Designing a nanobody against a bacterial response regulator

The target was a bacterial response regulator, possibly a single domain of it: MTEKVKILLVEDEAITAMMLESELQDMGYQVYNPIATGEAAVKAGKKYRFDVVLMDIRLAGKMNGIEAAKKILSYYQVPIIFMTGYSEHHIKVQAQALGAAAYLVKPIDSTEIKLIIDGLFGEK

The starting binder was this nanobody, numbered sequentially like the target: QVQLQESGGGLVQAGGSLRLSCAASGITPDVPATAWYRQTPGKQRERIAIIDADGSTRYVDSVKGRFTISRDDAKNTMYLQMNSLIPEDTAVYYCNLRLLRDGWWSKFWGRGTQVTVSS

Every structure and outcome here reflects a computed view of the interface, and none was measured in a laboratory.

Round 1 made the binder swap Gly103Ser in CDR3, where the glycine backbone hydrogen-bonded to the backbone of target Ala36. The swap was notable for greatly impairing predicted binding. No reliable binding pose emerged, perhaps because this part of the loop needs glycine's small size or flexibility.

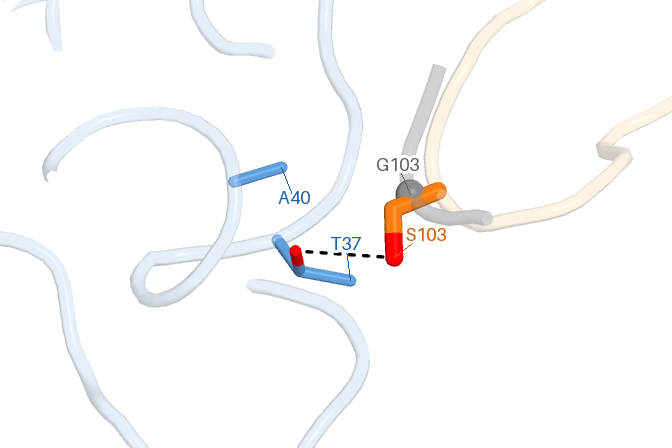
Gly103Ser near target Thr37 and Ala40, with the old residue in gray, the new in orange and the target's in blue. These views use one predicted model apiece and draw its polar contacts as dashes; the description keeps to bonds found in a majority of the models.

Round 2 returned to the starting design, still the parent (the best design so far), for Ser106Asp. The serine had no steady contact with the target. Taken on its own, the swap appeared neutral for predicted binding and was not kept. Aspartate found no lasting partner either, which probably explains the indifference.

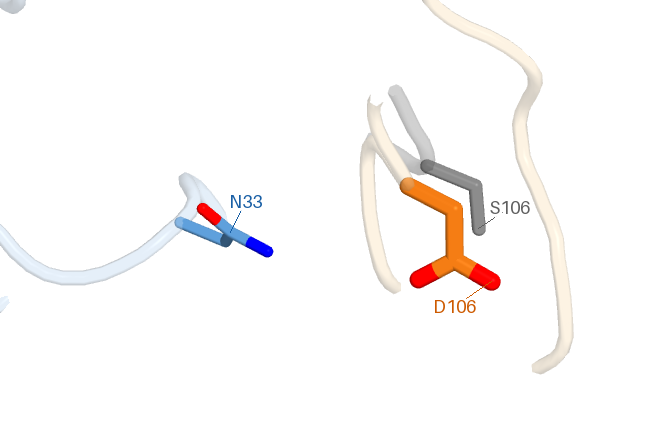
Ser106Asp near target Asn33.

Round 3 tried Arg58Tyr/Trp105Asp/Lys107Asn. Arg58 lay against target Met19, and Lys107 formed a salt bridge with target Glu21. Trp105 nestled among target Asp12, Ala14, Pro34 and Ala36, hydrogen-bonding to the target backbone at Glu11 and Pro34. The binding prediction was much weaker than the parent's. The variant could not be placed confidently, plausibly because a large ring and a charge pair vanished together.

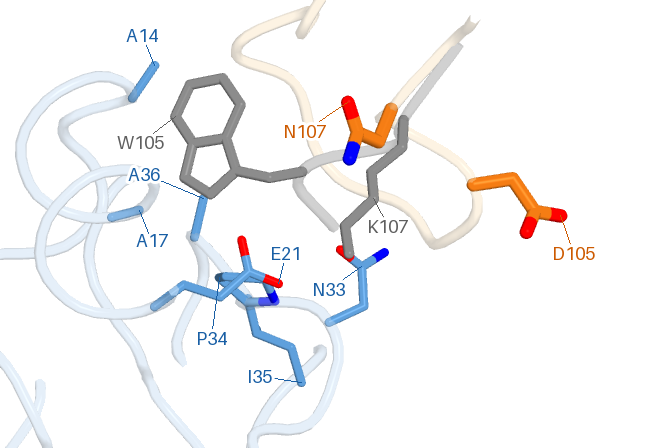
Trp105Asp/Lys107Asn laid onto the parent's pose, near target Ala14, Glu21 and Pro34.

Round 4 combined Arg58Glu/Trp104Leu/Ser106Arg. Arg58 touched target Met19, Trp104 covered target Asn33, Ile35 and Ala44, and Ser106 lacked a steady partner. Modelling said the trio severely weakened the interface. With no dependable pose, the loss could not be traced to any one swap.

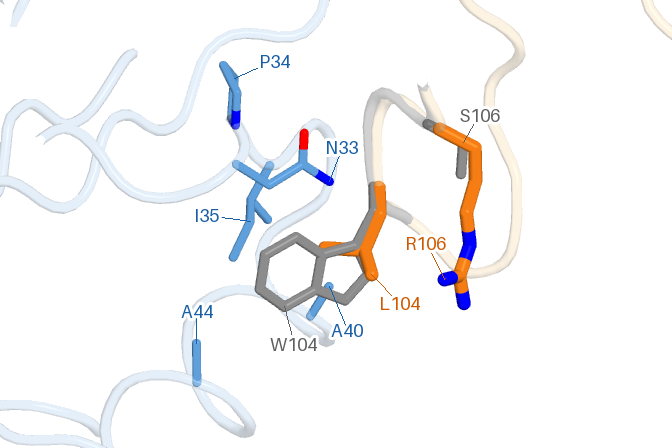
Trp104Leu/Ser106Arg near target Asn33, Ile35 and Ala44.

Round 5 introduced Asp52Tyr/Asp102Glu/Gly103Ile. Asp52 in CDR2 rested on target Ile15, Asp102 grazed target Ala40, and Gly103 bonded to target Ala36. The bottom line was far poorer predicted binding, with no settled pose. This echoed the earlier replacement of Gly103, though the other swaps may have contributed.

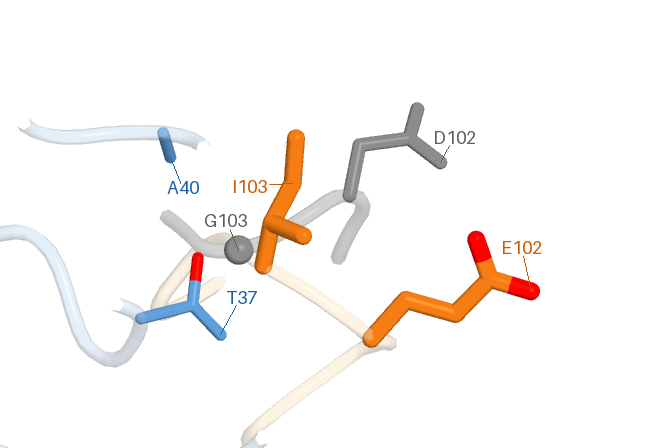
Asp102Glu/Gly103Ile near target Thr37 and Ala40.

Round 6 tested Arg58Leu/Arg98Tyr/Leu100Tyr. Arg58 met target Met19, Arg98 lay on target Met18 while pairing with target Glu21, and Leu100 touched target Ala36. The set merited attention for sharply impairing predicted binding. Its placement was uncertain, so crowding by two new rings in CDR3 is only a guess.

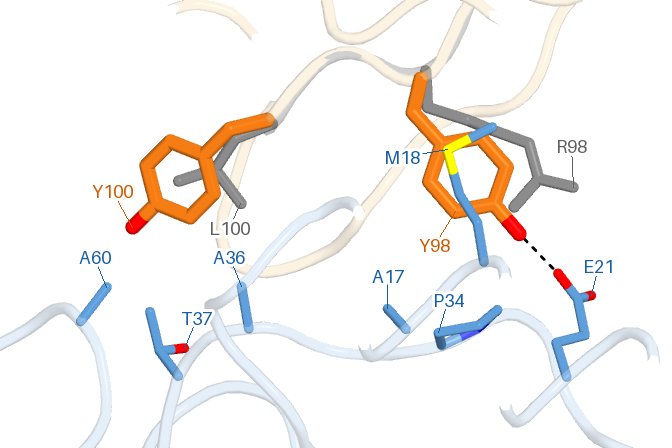
Arg98Tyr/Leu100Tyr near target Met18, Glu21 and Ala36.

Round 7 made Ile50Phe/Arg98Gly/Trp105Ser. Ile50 only brushed target Ile15, whereas Arg98 engaged target Met18 and Glu21, and Trp105 sat between target Ala14 and Pro34. Taken together, the swaps appeared to strongly disfavor binding in the prediction. No trustworthy pose remained, possibly because glycine and serine could not fill the space of two large side chains.

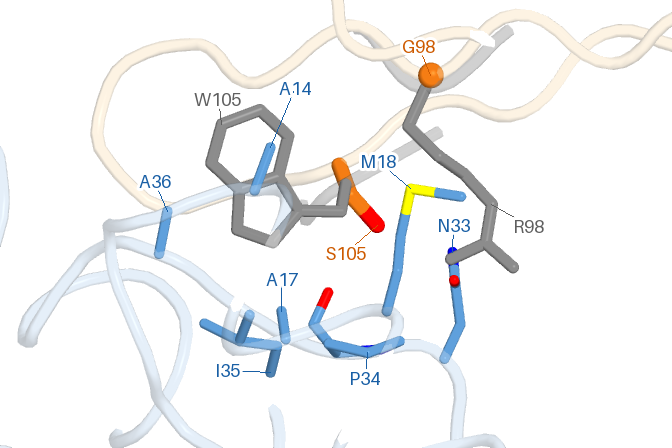
Arg98Gly/Trp105Ser laid onto the parent's pose, near target Ala14, Met18 and Pro34.

Round 8 tried Asp30Arg/Trp104Gly/Trp105Phe. Asp30 in CDR1 had no regular partner, while the two tryptophans lined the target loop from Asn33 to Ala36. Predicted binding fell far below the parent's, and the pose was unresolved. Lost aromatic surface is one possible cause.

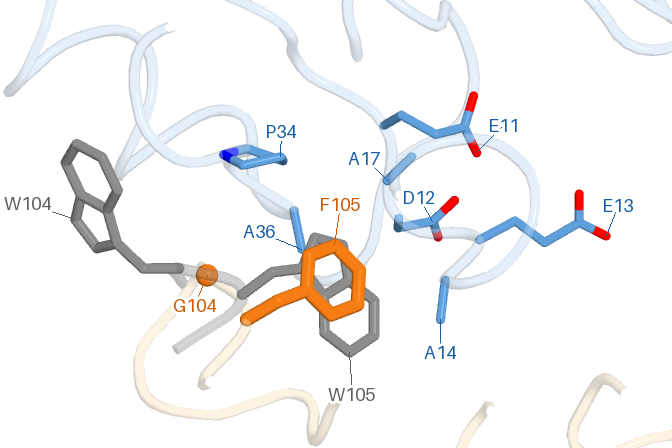
Trp104Gly/Trp105Phe near target Asp12, Ala14, Pro34 and Ala36.

Round 9 combined Arg98Phe/Trp104Glu/Lys107His, replacing both salt-bridge partners of target Glu21 and the ring over target Asn33, Ile35 and Ala44. Modelling said the interface strengthened, and this variant became the parent. Phe98 settled against target Ala14, Ala17 and Met18, Glu104 kept contact with target Ile35, and His107 touched target Met18 while hydrogen-bonding to target Glu21. Ile50 also reached target Met18, and Trp105 reached target Ala17. Covering this nonpolar helix face may have been worth more than the salt bridges, for which water competes.

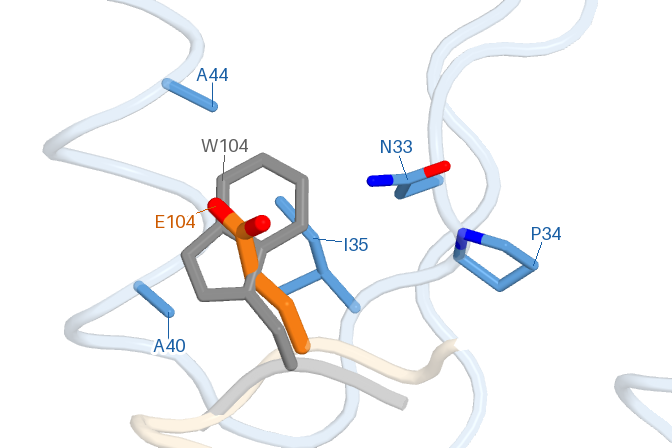
Trp104Glu near target Asn33, Ile35 and Ala44.

Round 10 made Trp105Arg alone. The tryptophan bonded to the backbone of target Glu11 and spread across target Asp12, Ala14, Ala17 and Pro34 through Ala36. The upshot was improved predicted binding, and the swap was kept. Arginine retained target Ala14 and Pro34, including the backbone bond to the latter, and hydrogen-bonded to the backbone of target Asp12. Glu104 gained target Tyr32. A positive charge may suit the target's acidic loop at Glu11 through Glu13.

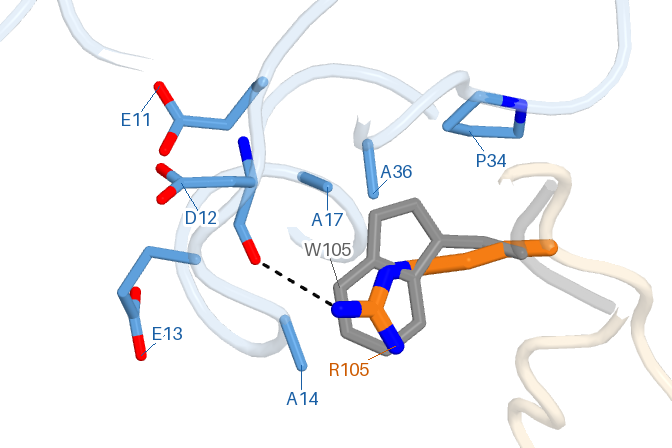
Trp105Arg near target Glu11, Asp12, Glu13 and Pro34.

Round 11 tested Ser56Asn/Arg58Val/Arg105Trp. Ser56 skimmed target Ile15, Arg58 lay on target Met19, and Arg105 bonded to target Asp12. The combination was of interest because it improved predicted binding, making it the parent. Asn56 stayed peripheral, Val58 kept target Met19, and Trp105 recovered its former contacts. Framework Arg47 regained a hydrogen bond to target Ser22, although it and Ala35 lost target Met18, and Phe98 lost target Pro34. Since tryptophan had just been outdone by arginine, the gain probably arose in CDR2, perhaps from nonpolar valine beside methionine.

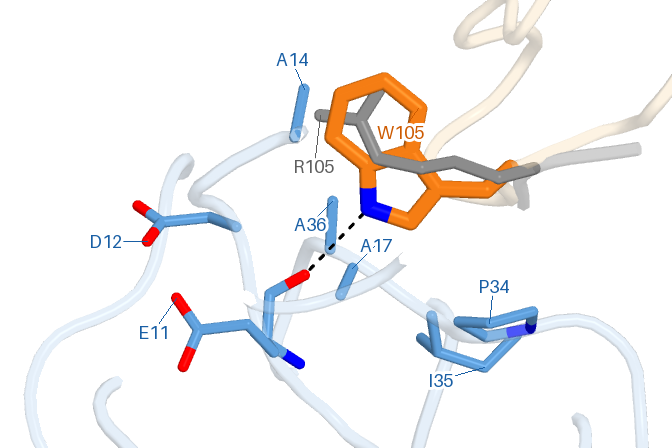
Arg105Trp near target Glu11, Ala14 and Pro34.

Round 12 introduced Phe98Met/Trp105Tyr. Phe98 covered target Ala14, Ala17 and Met18, while Trp105 spanned the target loops bearing Glu11 and Pro34. As a pair, the swaps appeared to favor predicted binding and were carried forward. Met98 held target Ala14 and Met18. Tyr105 touched target Ala14, Pro34 and Ala36 and bonded to the target backbone at Asp12 and Pro34. Binder Ala33, Ala35 and Ile50 gained target Ala14, Met18 and Met19, respectively, and Asp52 no longer sat close to the like-charged target Glu13. Slimmer side chains may have allowed a closer fit.

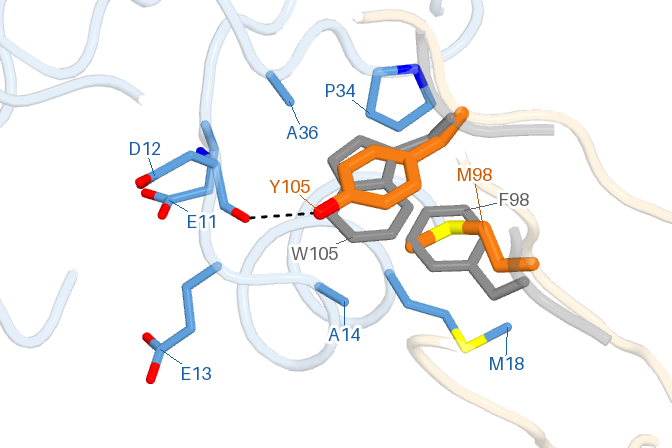
Phe98Met/Trp105Tyr near target Asp12, Ala14, Met18 and Pro34.

Round 13 tried Thr57Ser/Asp102Asn/Tyr105Trp. Thr57 and Asp102 just grazed target Ile15 and Ala40, respectively, and Tyr105 bonded to target Asp12. Binding was predicted to be weaker than the parent's. Ser57 and Asn102 remained marginal, while Trp105 bonded to the backbone of target Glu11 instead. That suggests tyrosine fitted better here, although the swap was not isolated.

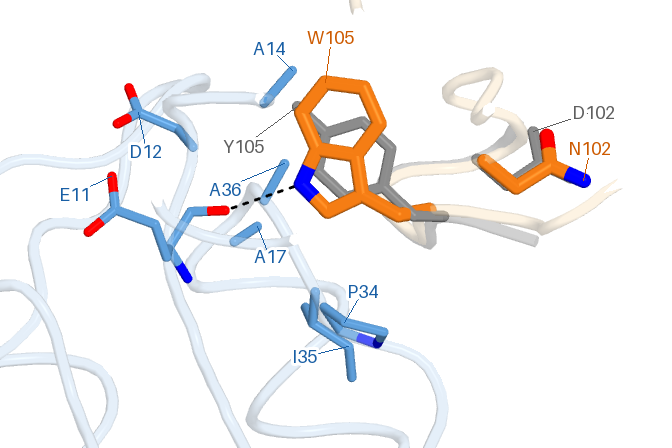
Asp102Asn/Tyr105Trp with target Glu11, Asp12, Ala14 and Pro34.

Round 14 paired Met98Arg/Tyr105Trp, changing the methionine on target Ala14 and Met18 and the tyrosine bonded to target Asp12. Modelling indicated a much weaker interface. Arg98 kept target Met18 and restored the salt bridge to target Glu21, and Trp105 bonded to target Glu11, Asn33 and Pro34. However, binder Ala33, Ala35 and Glu104 lost target Ala14, Met18 and Tyr32, respectively. The steeper drop than in round 13 points toward arginine, whose salt bridge apparently did not repay the lost packing.

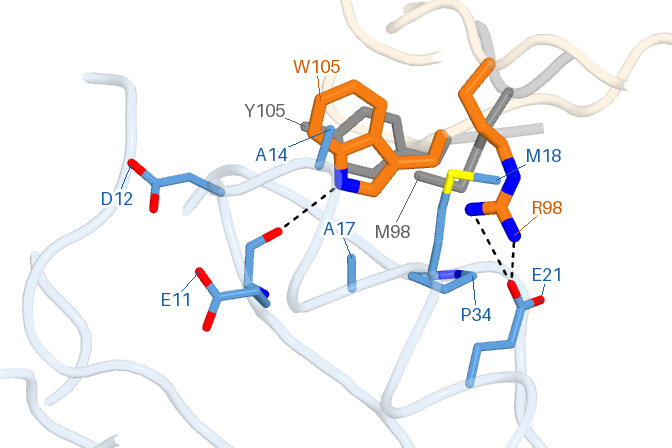
Met98Arg/Tyr105Trp near target Ala14, Met18, Glu21 and Pro34.

Round 15 made Asp52Leu, where the aspartate rested against target Ile15. The result was far poorer predicted binding. Leucine hardly reached that isoleucine, Ala33 and Ile50 lost target Ala14 and Met19, respectively, and Arg47 lost its bond to target Ser22. Although leucine seems a natural partner for isoleucine, it may have disturbed CDR2 and shifted the binder's seating.

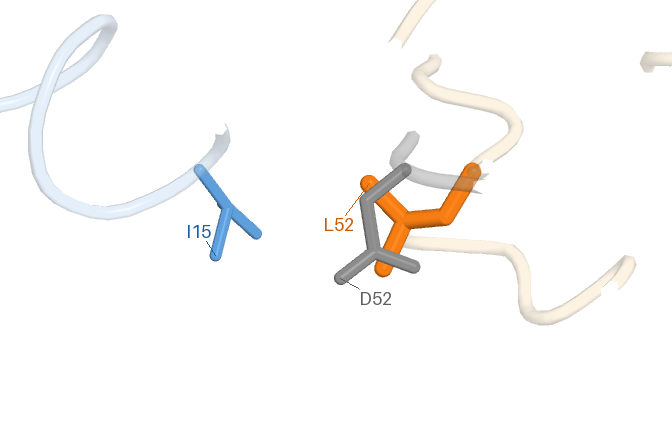
Asp52Leu near target Ile15.

Round 16 combined Thr57Phe/Asp102Met/Tyr105Ile, altering the glancing contacts with target Ile15 and Ala40 and the ring among target Ala14, Pro34 and Ala36. The trio was noteworthy for badly impairing predicted binding. Phe57 and Met102 stayed at the fringe, and Ile105 kept only its backbone bond to target Pro34. Arg47 gained target Met18, but Ala33 lost target Ala14. Isoleucine probably lacked the reach and hydrogen-bonding tip this site favors.

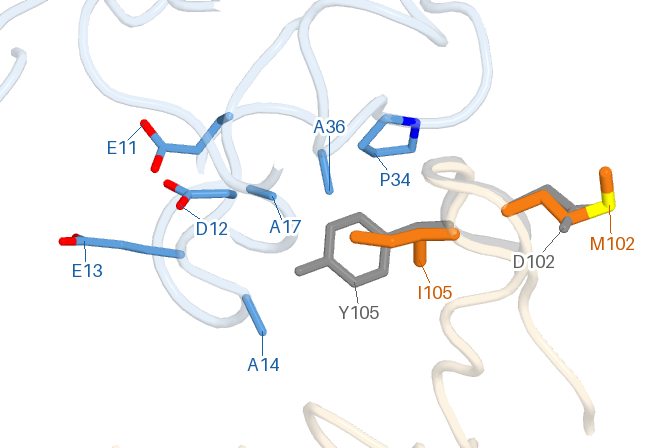
Asp102Met/Tyr105Ile with target Asp12, Ala14, Pro34 and Ala36.

Round 17 tested Ser106Gln/His107Lys. Ser106 brushed target Asn33, while His107 lay against target Met18 and Glu21, hydrogen-bonding to the latter. Together, the swaps appeared to heavily disfavor predicted binding. Gln106 had no stable contact, and Lys107 made only a salt bridge to target Glu21. Arg47 picked up target Met18, but binder Ala33, Ile50 and Val58 lost target Ala14, Met19 and Ile15, respectively. Again, a charge pair seemed a poor substitute for close packing.

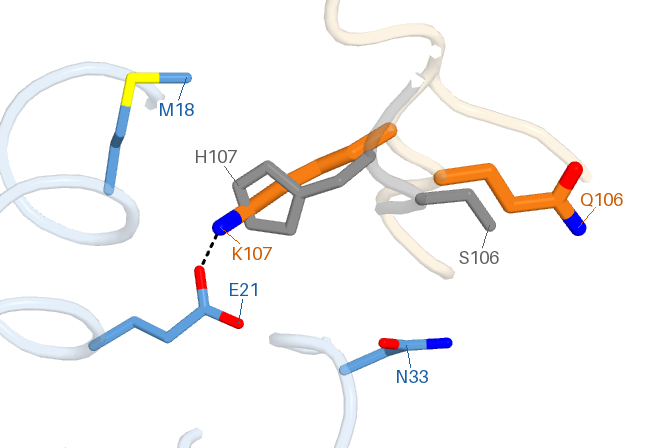
Ser106Gln/His107Lys near target Met18, Glu21 and Asn33.

The best design came from round 12 and carried Ser56Asn/Arg58Val/Arg98Met/Trp104Glu/Trp105Tyr/Lys107His. It had a confidently modelled interface and was predicted to bind far better than the start.

Its sequence was: QVQLQESGGGLVQAGGSLRLSCAASGITPDVPATAWYRQTPGKQRERIAIIDADGNTVYVDSVKGRFTISRDDAKNTMYLQMNSLIPEDTAVYYCNLMLLRDGEYSHFWGRGTQVTVSS

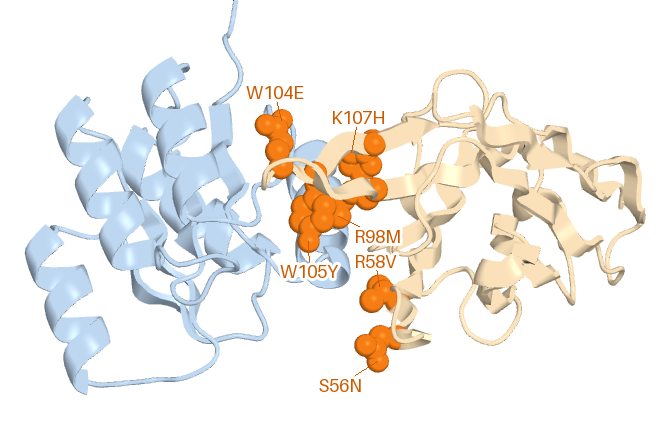
The final complex, with the target in pale blue, the binder in pale orange and side chains changed from the start as orange spheres.

The predictions favored close, mostly nonpolar coverage of the target helix at Ala14, Ile15, Met18 and Met19, supplied by binder Ala33, Ala35, Ile50, Val58 and Met98. Beside that patch, binder His107 and Arg47 combined packing with hydrogen bonds to target Glu21 and Ser22. Along the target loop from Tyr32 to Ala36, they favored backbone bonds from binder positions 103 and 105, supported by Leu100 and by Glu104, which hydrogen-bonded to target Asn33. Binder position 105 did best with a long side chain able to donate a hydrogen bond to the target's acidic loop: tyrosine in the best design, with arginine and tryptophan also workable.

The predictions argued against giving binder Gly103 a side chain or turning Asp52 into leucine. Less directly, since those swaps came in groups, they discouraged short side chains at binder position 105, and arginine at 98 or lysine at 107, which traded packing on the helix for a salt bridge to target Glu21.